# Mutations at the interface of a minibinder with a DUF2288 protein

The binder covered a surface formed by the N-terminal helix and neighbouring strands and loops of its target, a DUF2288 domain-containing protein from Pseudomonadota.

Target sequence: MTTPSDILRAKLNLETAQLPWPELERHFARGNVIKVAVGVDLIDAALHIAENDAATVEAWLADGRIARAELADAEDWHARQPMFWAVVVAPWVLVQEVLKQLDS

Starting minibinder, 90 residues: SAEELLRRLLSDPEVRRAFFEYARAFVEAEEAGRPNPRHSAPYQRYLKAFRRAALEKAGASEEEVLEVLGLAYKEGAEYEFARRFLEENR

Modelled complex:
């Protein structure tokens, strides 16, 4: 049987979208962007925040699996203009840079 | 059951094609050790096609759609199902 967490994961996956930096920039300006490290599942991070798992969220902030976006990030992103996978867990926008794939 | 609904919807040609493209991309990324093997354009196309077919063709509710997709997201199940699907459809 599917649990409430399974349903929330599915909802978060359906709500994940690709955003360019200009759309993300307005959320950054409000201080609402959380970046998710390469190799960390974006939806796992979103789920822990949405379920108020403070212990896990604090641990992941401490070890860098998630972090508030900083001015240096915004400057880098402005220069490179990447696309992001993004999902909203209000008031946060969690993002992970779209990695290039050699599939063309 | 959620598994039965999934199998039914994968017989729909549009959903089946979208799932095949997603499954190929997902399995390739997972086996290559790339991070976030699920997050891809094929995955988003599959999710939208699956949801549309479930609601419009199978008469599923929004809750049933989330239940089936949540089952597929569970630990390990999605990769094993995708890998088996690709093997059976070579």

All structures and outcomes were computed rather than measured, with variants ranked by how a structure prediction model scored their interfaces. Each variant was made from, and compared with, the best design so far, termed the working design.

## G70->L

G70->L ranked far lower than the starting design. Binder G70, in helix 4, had only grazed target T2, D6 and A10, and with leucine the model could not place the binder reliably. A branched side chain may have fitted poorly so near the target helix.

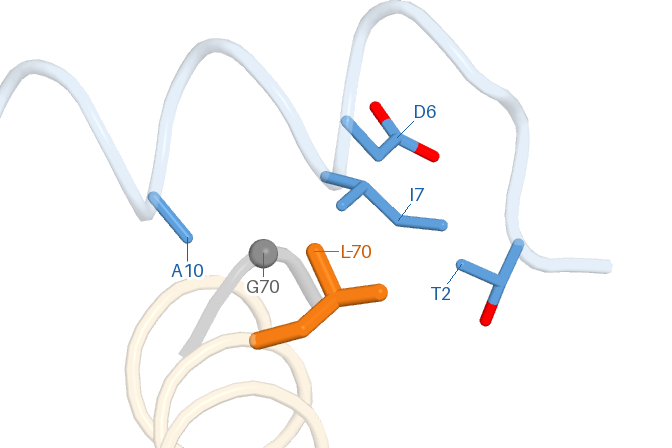
G70->L near target T2, D6, I7 and A10, with the old side chain gray, the new one orange and target residues blue. Only one of the repeated predictions is pictured each time, with dashes for its possible hydrogen bonds; a bond that most other predictions lack is treated as absent in the text.

## P35->H and G70->E

P35->H with G70->E ranked about level and was not kept. Binder loop position 35 made no steady contact either way. E70 packed against target T2, D6 and I7, so there was room for some side chains, but it brought its negative charge near D6. Binder K74 lost its salt bridge to D6 and E67 its contacts with T2, perhaps offsetting new hydrogen bonds to target N13 and T16.

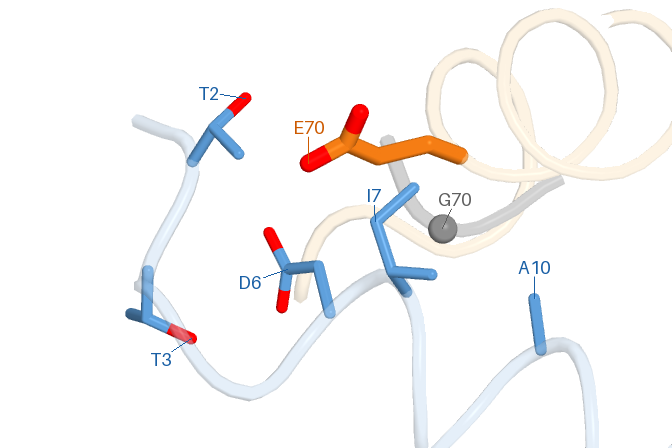
G70->E beside target T2, D6 and I7.

## N36->P and H39->Y

The variant with N36->P and H39->Y was inferior by the score. In the binder's loop, N36 had lacked a steady partner, while H39 had rested on target I43 and W85. No dependable complex emerged, leaving a stiffer loop and a larger ring as possible causes.

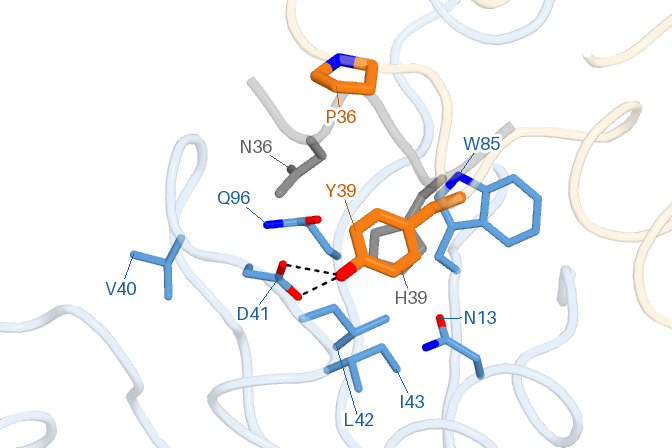
N36->P and H39->Y near target V40, I43, W85 and Q96.

## G70->R

G70->R ranked far lower. Although target D6 offered an opposite charge nearby, the binder's placement became uncertain. Arginine was possibly too long for the space beside helix 4.

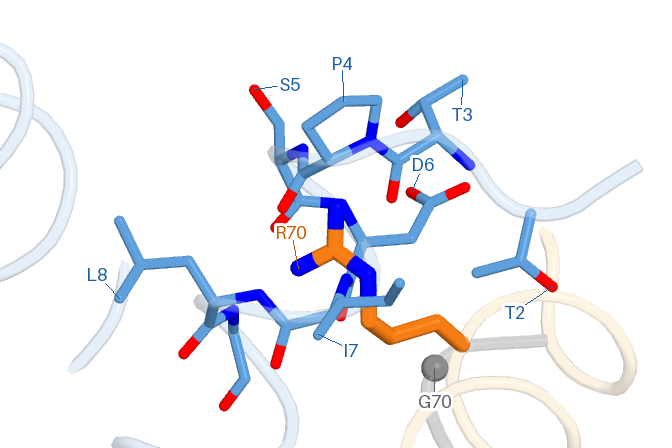
G70->R laid onto the earlier pose, near target T2, D6 and I7.

## H39->L

H39->L was superior by the score and gave the new working design. The binder's loop residue kept its contact with target W85 and exchanged I43 for L42, suggesting that leucine suited this hydrophobic patch better than polar histidine. Elsewhere, binder Y73 gained packing against target D6 and A10, while K74 lost its salt bridge.

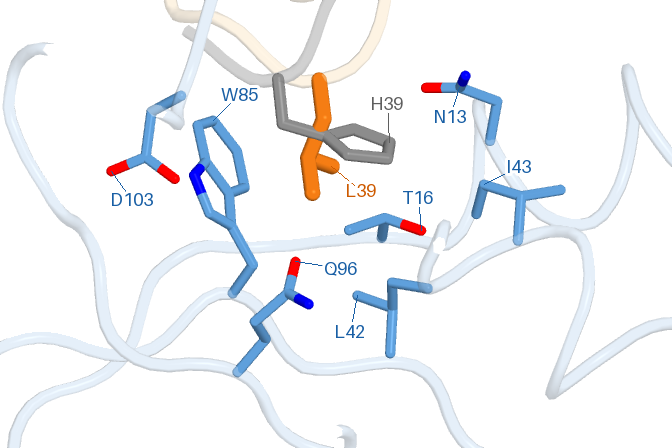
H39->L among target L42, I43 and W85.

## Y43->L and Q44->E

Together, Y43->L and Q44->E ranked far lower. In binder helix 3, Y43 had lain against target N13, while Q44 had hydrogen-bonded to that residue's backbone and side chain and touched target W85. The variant had no reliable pose. Glutamate cannot donate a hydrogen bond to a backbone carbonyl, which may have contributed.

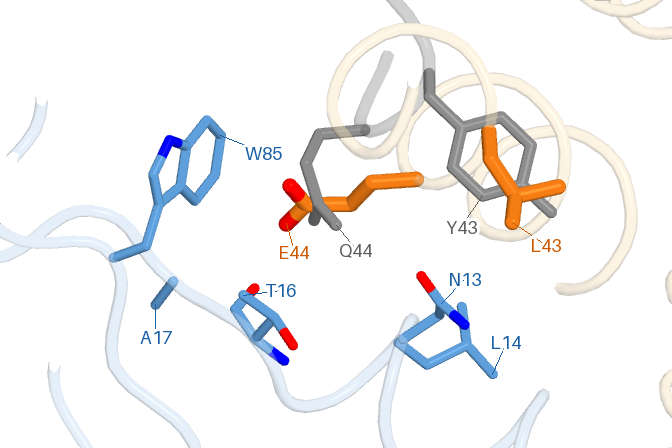
Y43->L and Q44->E near target N13 and W85.

## Y43->L and L66->A

Pairing Y43->L with L66->A proved far inferior by the score. Binder L66, in helix 4, had nestled against target I7, A10 and K11. Shortening it while removing the ring beside target N13 plausibly cost packing, though the prediction was too uncertain to show this.

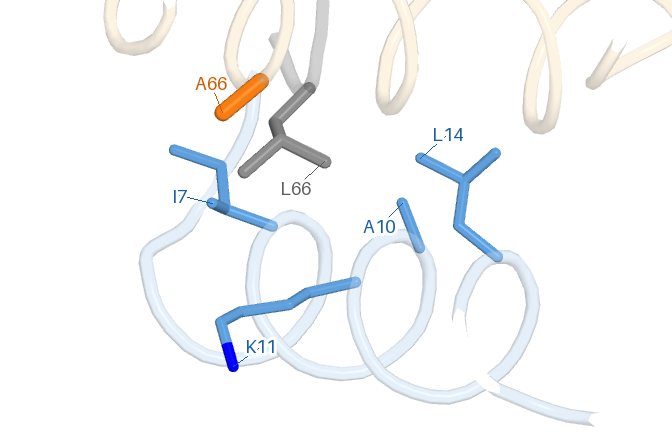
L66->A superposed on the earlier pose, with target I7, A10, K11 and L14.

## L39->Y and Y73->F

L39->Y with Y73->F ranked far lower. The first mutation put a larger ring where leucine had met target L42 and W85. The second removed the hydroxyl from binder Y73, which had hydrogen-bonded to target N13. Either could explain why the model found no convincing arrangement.

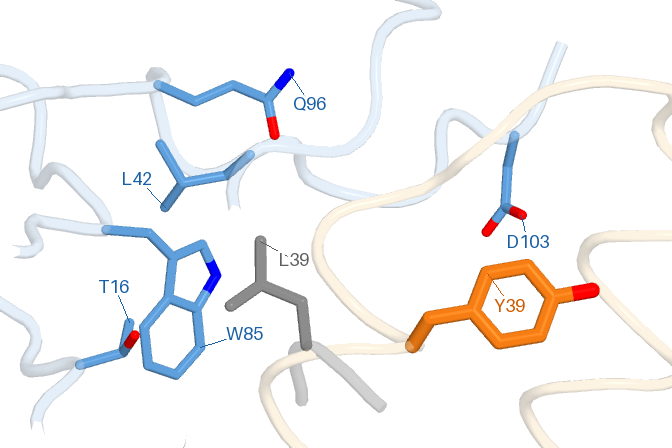
L39->Y beside target L42 and W85.

## L66->I and K74->D

The combination of L66->I and K74->D was far inferior by the score and yielded no trustworthy pose. Isoleucine moved the branch point of the side chain facing target I7, A10 and K11. Binder K74 had only brushed target M1 and D6, but an aspartate there might have been repelled by D6.

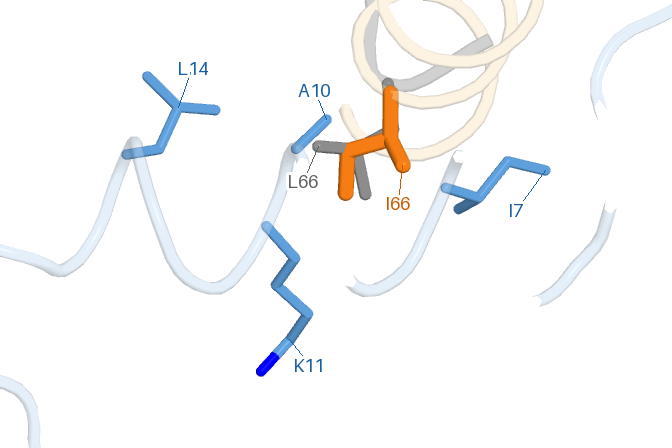
L66->I laid onto the earlier pose, facing target I7, A10 and K11.

## R38->L and Q44->L

R38->L with Q44->L ranked far lower. Both binder residues had hydrogen-bonded to target N13, R38 through its backbone. Leucine could in principle keep that backbone bond but could not replace the amide of Q44. Without a credible complex, the cause remained open.

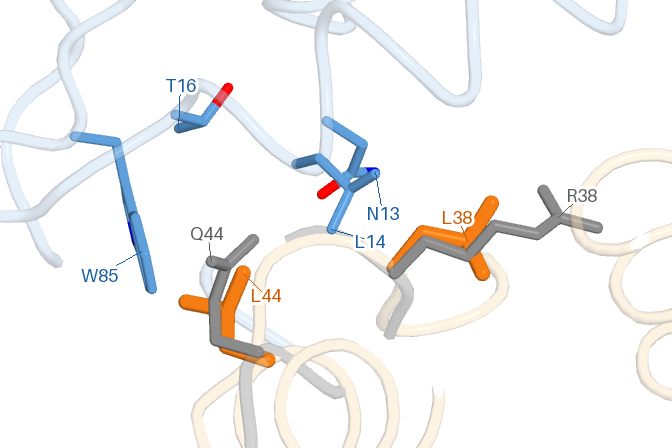
R38->L and Q44->L overlaid on the earlier pose, near target N13 and W85.

## L47->Y and L66->E

By the score, L47->Y with L66->E was far inferior. Binder L47, in helix 3, had packed against target N13 and L14, and L66 against the largely nonpolar surface around target I7 and A10. Added bulk or a partly buried charge might explain why the binder was no longer confidently placed.

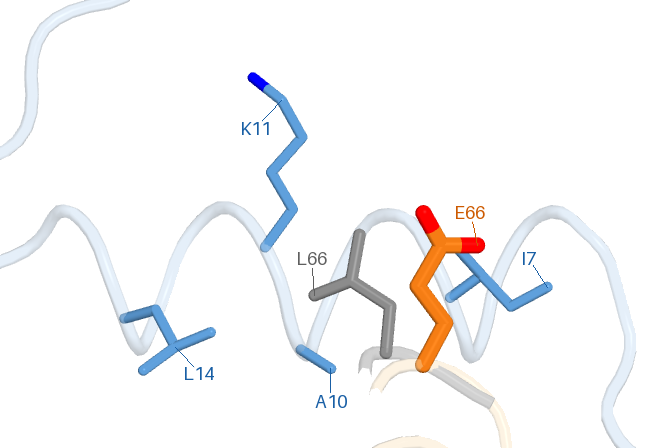
L66->E superposed on the earlier pose, near target I7, A10 and K11.

## A41->S and E67->M

A41->S with E67->M ranked higher, and both mutations were carried forward. In binder helix 3, A41 had scarcely reached target W85, whereas S41 hydrogen-bonded to target D103 through both backbone and side chain. M67 gave up a backbone hydrogen bond to target T2 and lightly touched T2 and I7. Binder K74 regained its salt bridge, and Y73 traded several contacts for a hydrogen bond to target R9. The serine bonds offered a plausible explanation, but neither mutation was tested alone.

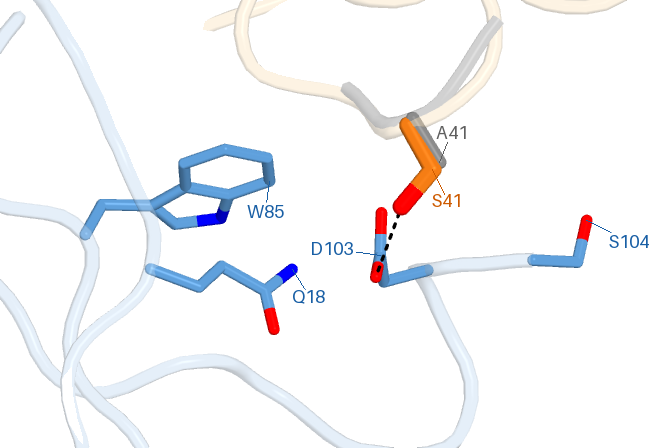
A41->S near target W85 and D103.

## K57->E and G70->A

The variant carrying K57->E and G70->A was superior by the score and became the working design. Binder position 57, in helix 3, had no steady target contact before or after. A70 packed against target D6 and I7, while binder Y73 lost its hydrogen bond to R9. A methyl group may have filled a gap unsuited to leucine or arginine, and alanine also favors helices more than glycine does. A contribution from K57->E could not be excluded.

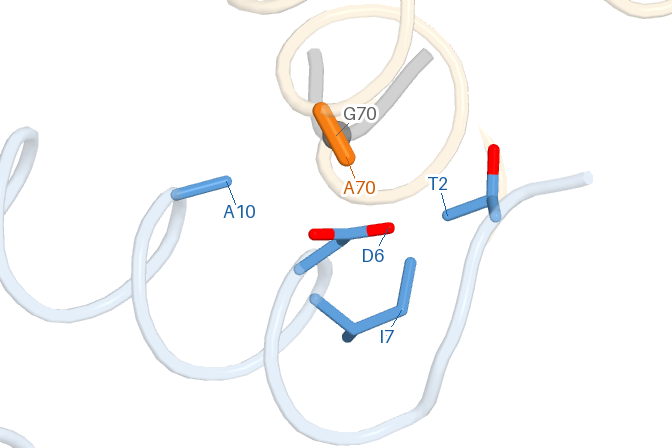
G70->A beside target D6, I7 and A10.

## R34->I and L47->S

R34->I with L47->S ranked far lower. Binder loop residue 34 still met target L102, but S47 only skimmed target N13 and L14. Binder Q44 lost its bond to the N13 backbone, and K74 its bonds to target M1 and D6. Lost leucine packing was a likely contributor, apparently not offset by new contacts from binder Q44 and K48.

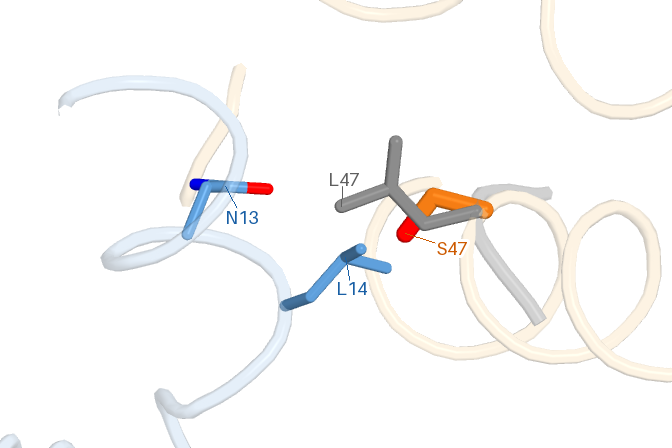
L47->S opposite target N13 and L14.

## K74->W

K74->W was far inferior by the score. The binder's lysine had formed a salt bridge with target D6 and a hydrogen bond to the backbone of target M1. Tryptophan left the binding mode unresolved, probably through lost charge, added bulk or both.

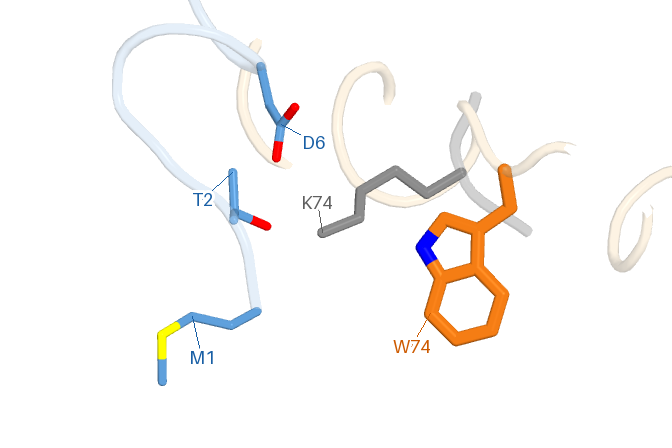
K74->W near target M1, T2 and D6.

## L39->V and Q44->L

Combining L39->V with Q44->L ranked far lower. V39 stayed on target W85 but shifted from target L42 to I43. L44 packed against target T16 and W85 without the hydrogen bond to the N13 backbone, and binder N36 lost its bond to target Q96. Nonpolar contact seemed a poor substitute for these polar links.

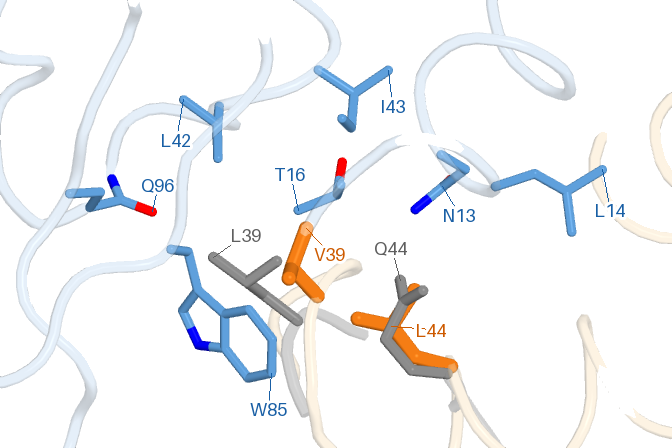
L39->V and Q44->L among target N13, T16, L42, I43 and W85.

## Q44->Y and Y73->W

Q44->Y with Y73->W was far inferior by the score. Y44 lay against target A17 and W85 but lacked glutamine's bond to the N13 backbone, while binder residue 73 moved from target R9 to A10 and N13. Both rings found contacts, which suggested that contact alone could not replace the original interactions.

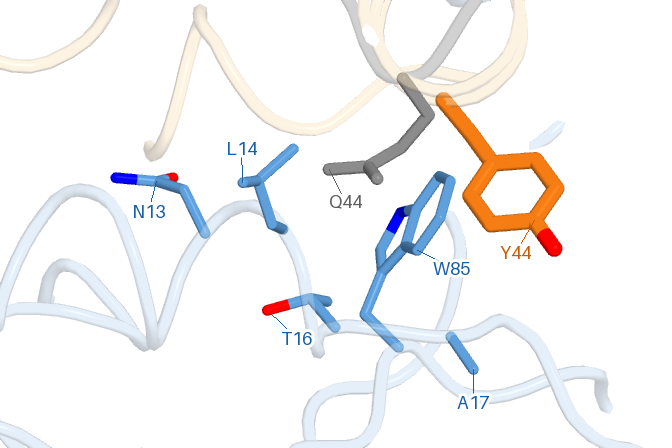
Q44->Y near target N13, A17 and W85.

## A70->W and Y73->W

A70->W with Y73->W ranked far lower. Binder A70 had fitted against target D6 and I7, and Y73 against target R9. Two indole rings on one face of helix 4 probably crowded the target helix, although no reliable structure was available to confirm it.

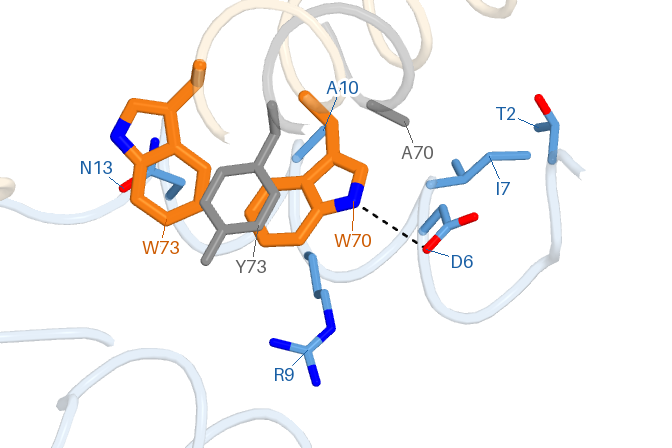
A70->W and Y73->W beside target D6, I7, R9 and A10.

## The final design and the target's preferences

The best design carried H39->L, A41->S, K57->E, E67->M and G70->A. It ranked far higher than the start, with a confidently predicted interface.

Final sequence: SAEELLRRLLSDPEVRRAFFEYARAFVEAEEAGRPNPRLSSPYQRYLKAFRRAALEEAGASEEEVLMVLALAYKEGAEYEFARRFLEENR

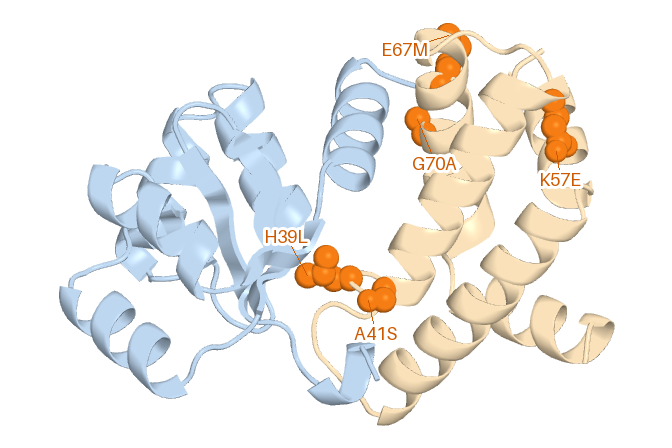
The final complex, with the target pale blue, the binder pale orange and side chains that differ from the start as orange spheres.

Along the target's N-terminal helix, the predictions favored leucines at binder positions 47 and 66, covering target I7, A10, K11, N13 and L14. They also favored a small alanine at 70, tyrosine at 73 against target R9, and lysine at 74 paired with target D6. On the adjoining surface, they favored leucine at 39 on target L42 and W85, serine at 41 bonded to target D103, and tyrosine at 43 with glutamine at 44 around target N13. Apart from positions 39, 70 and 74, these preferences rested solely on paired mutations.

The predictions disfavored leucine or arginine at binder position 70 and tryptophan at 74. With the same caution about pairs, they argued against replacing the amide of Q44, altering L47 or L66, placing an acid at 74, or introducing tryptophan at 70 or 73.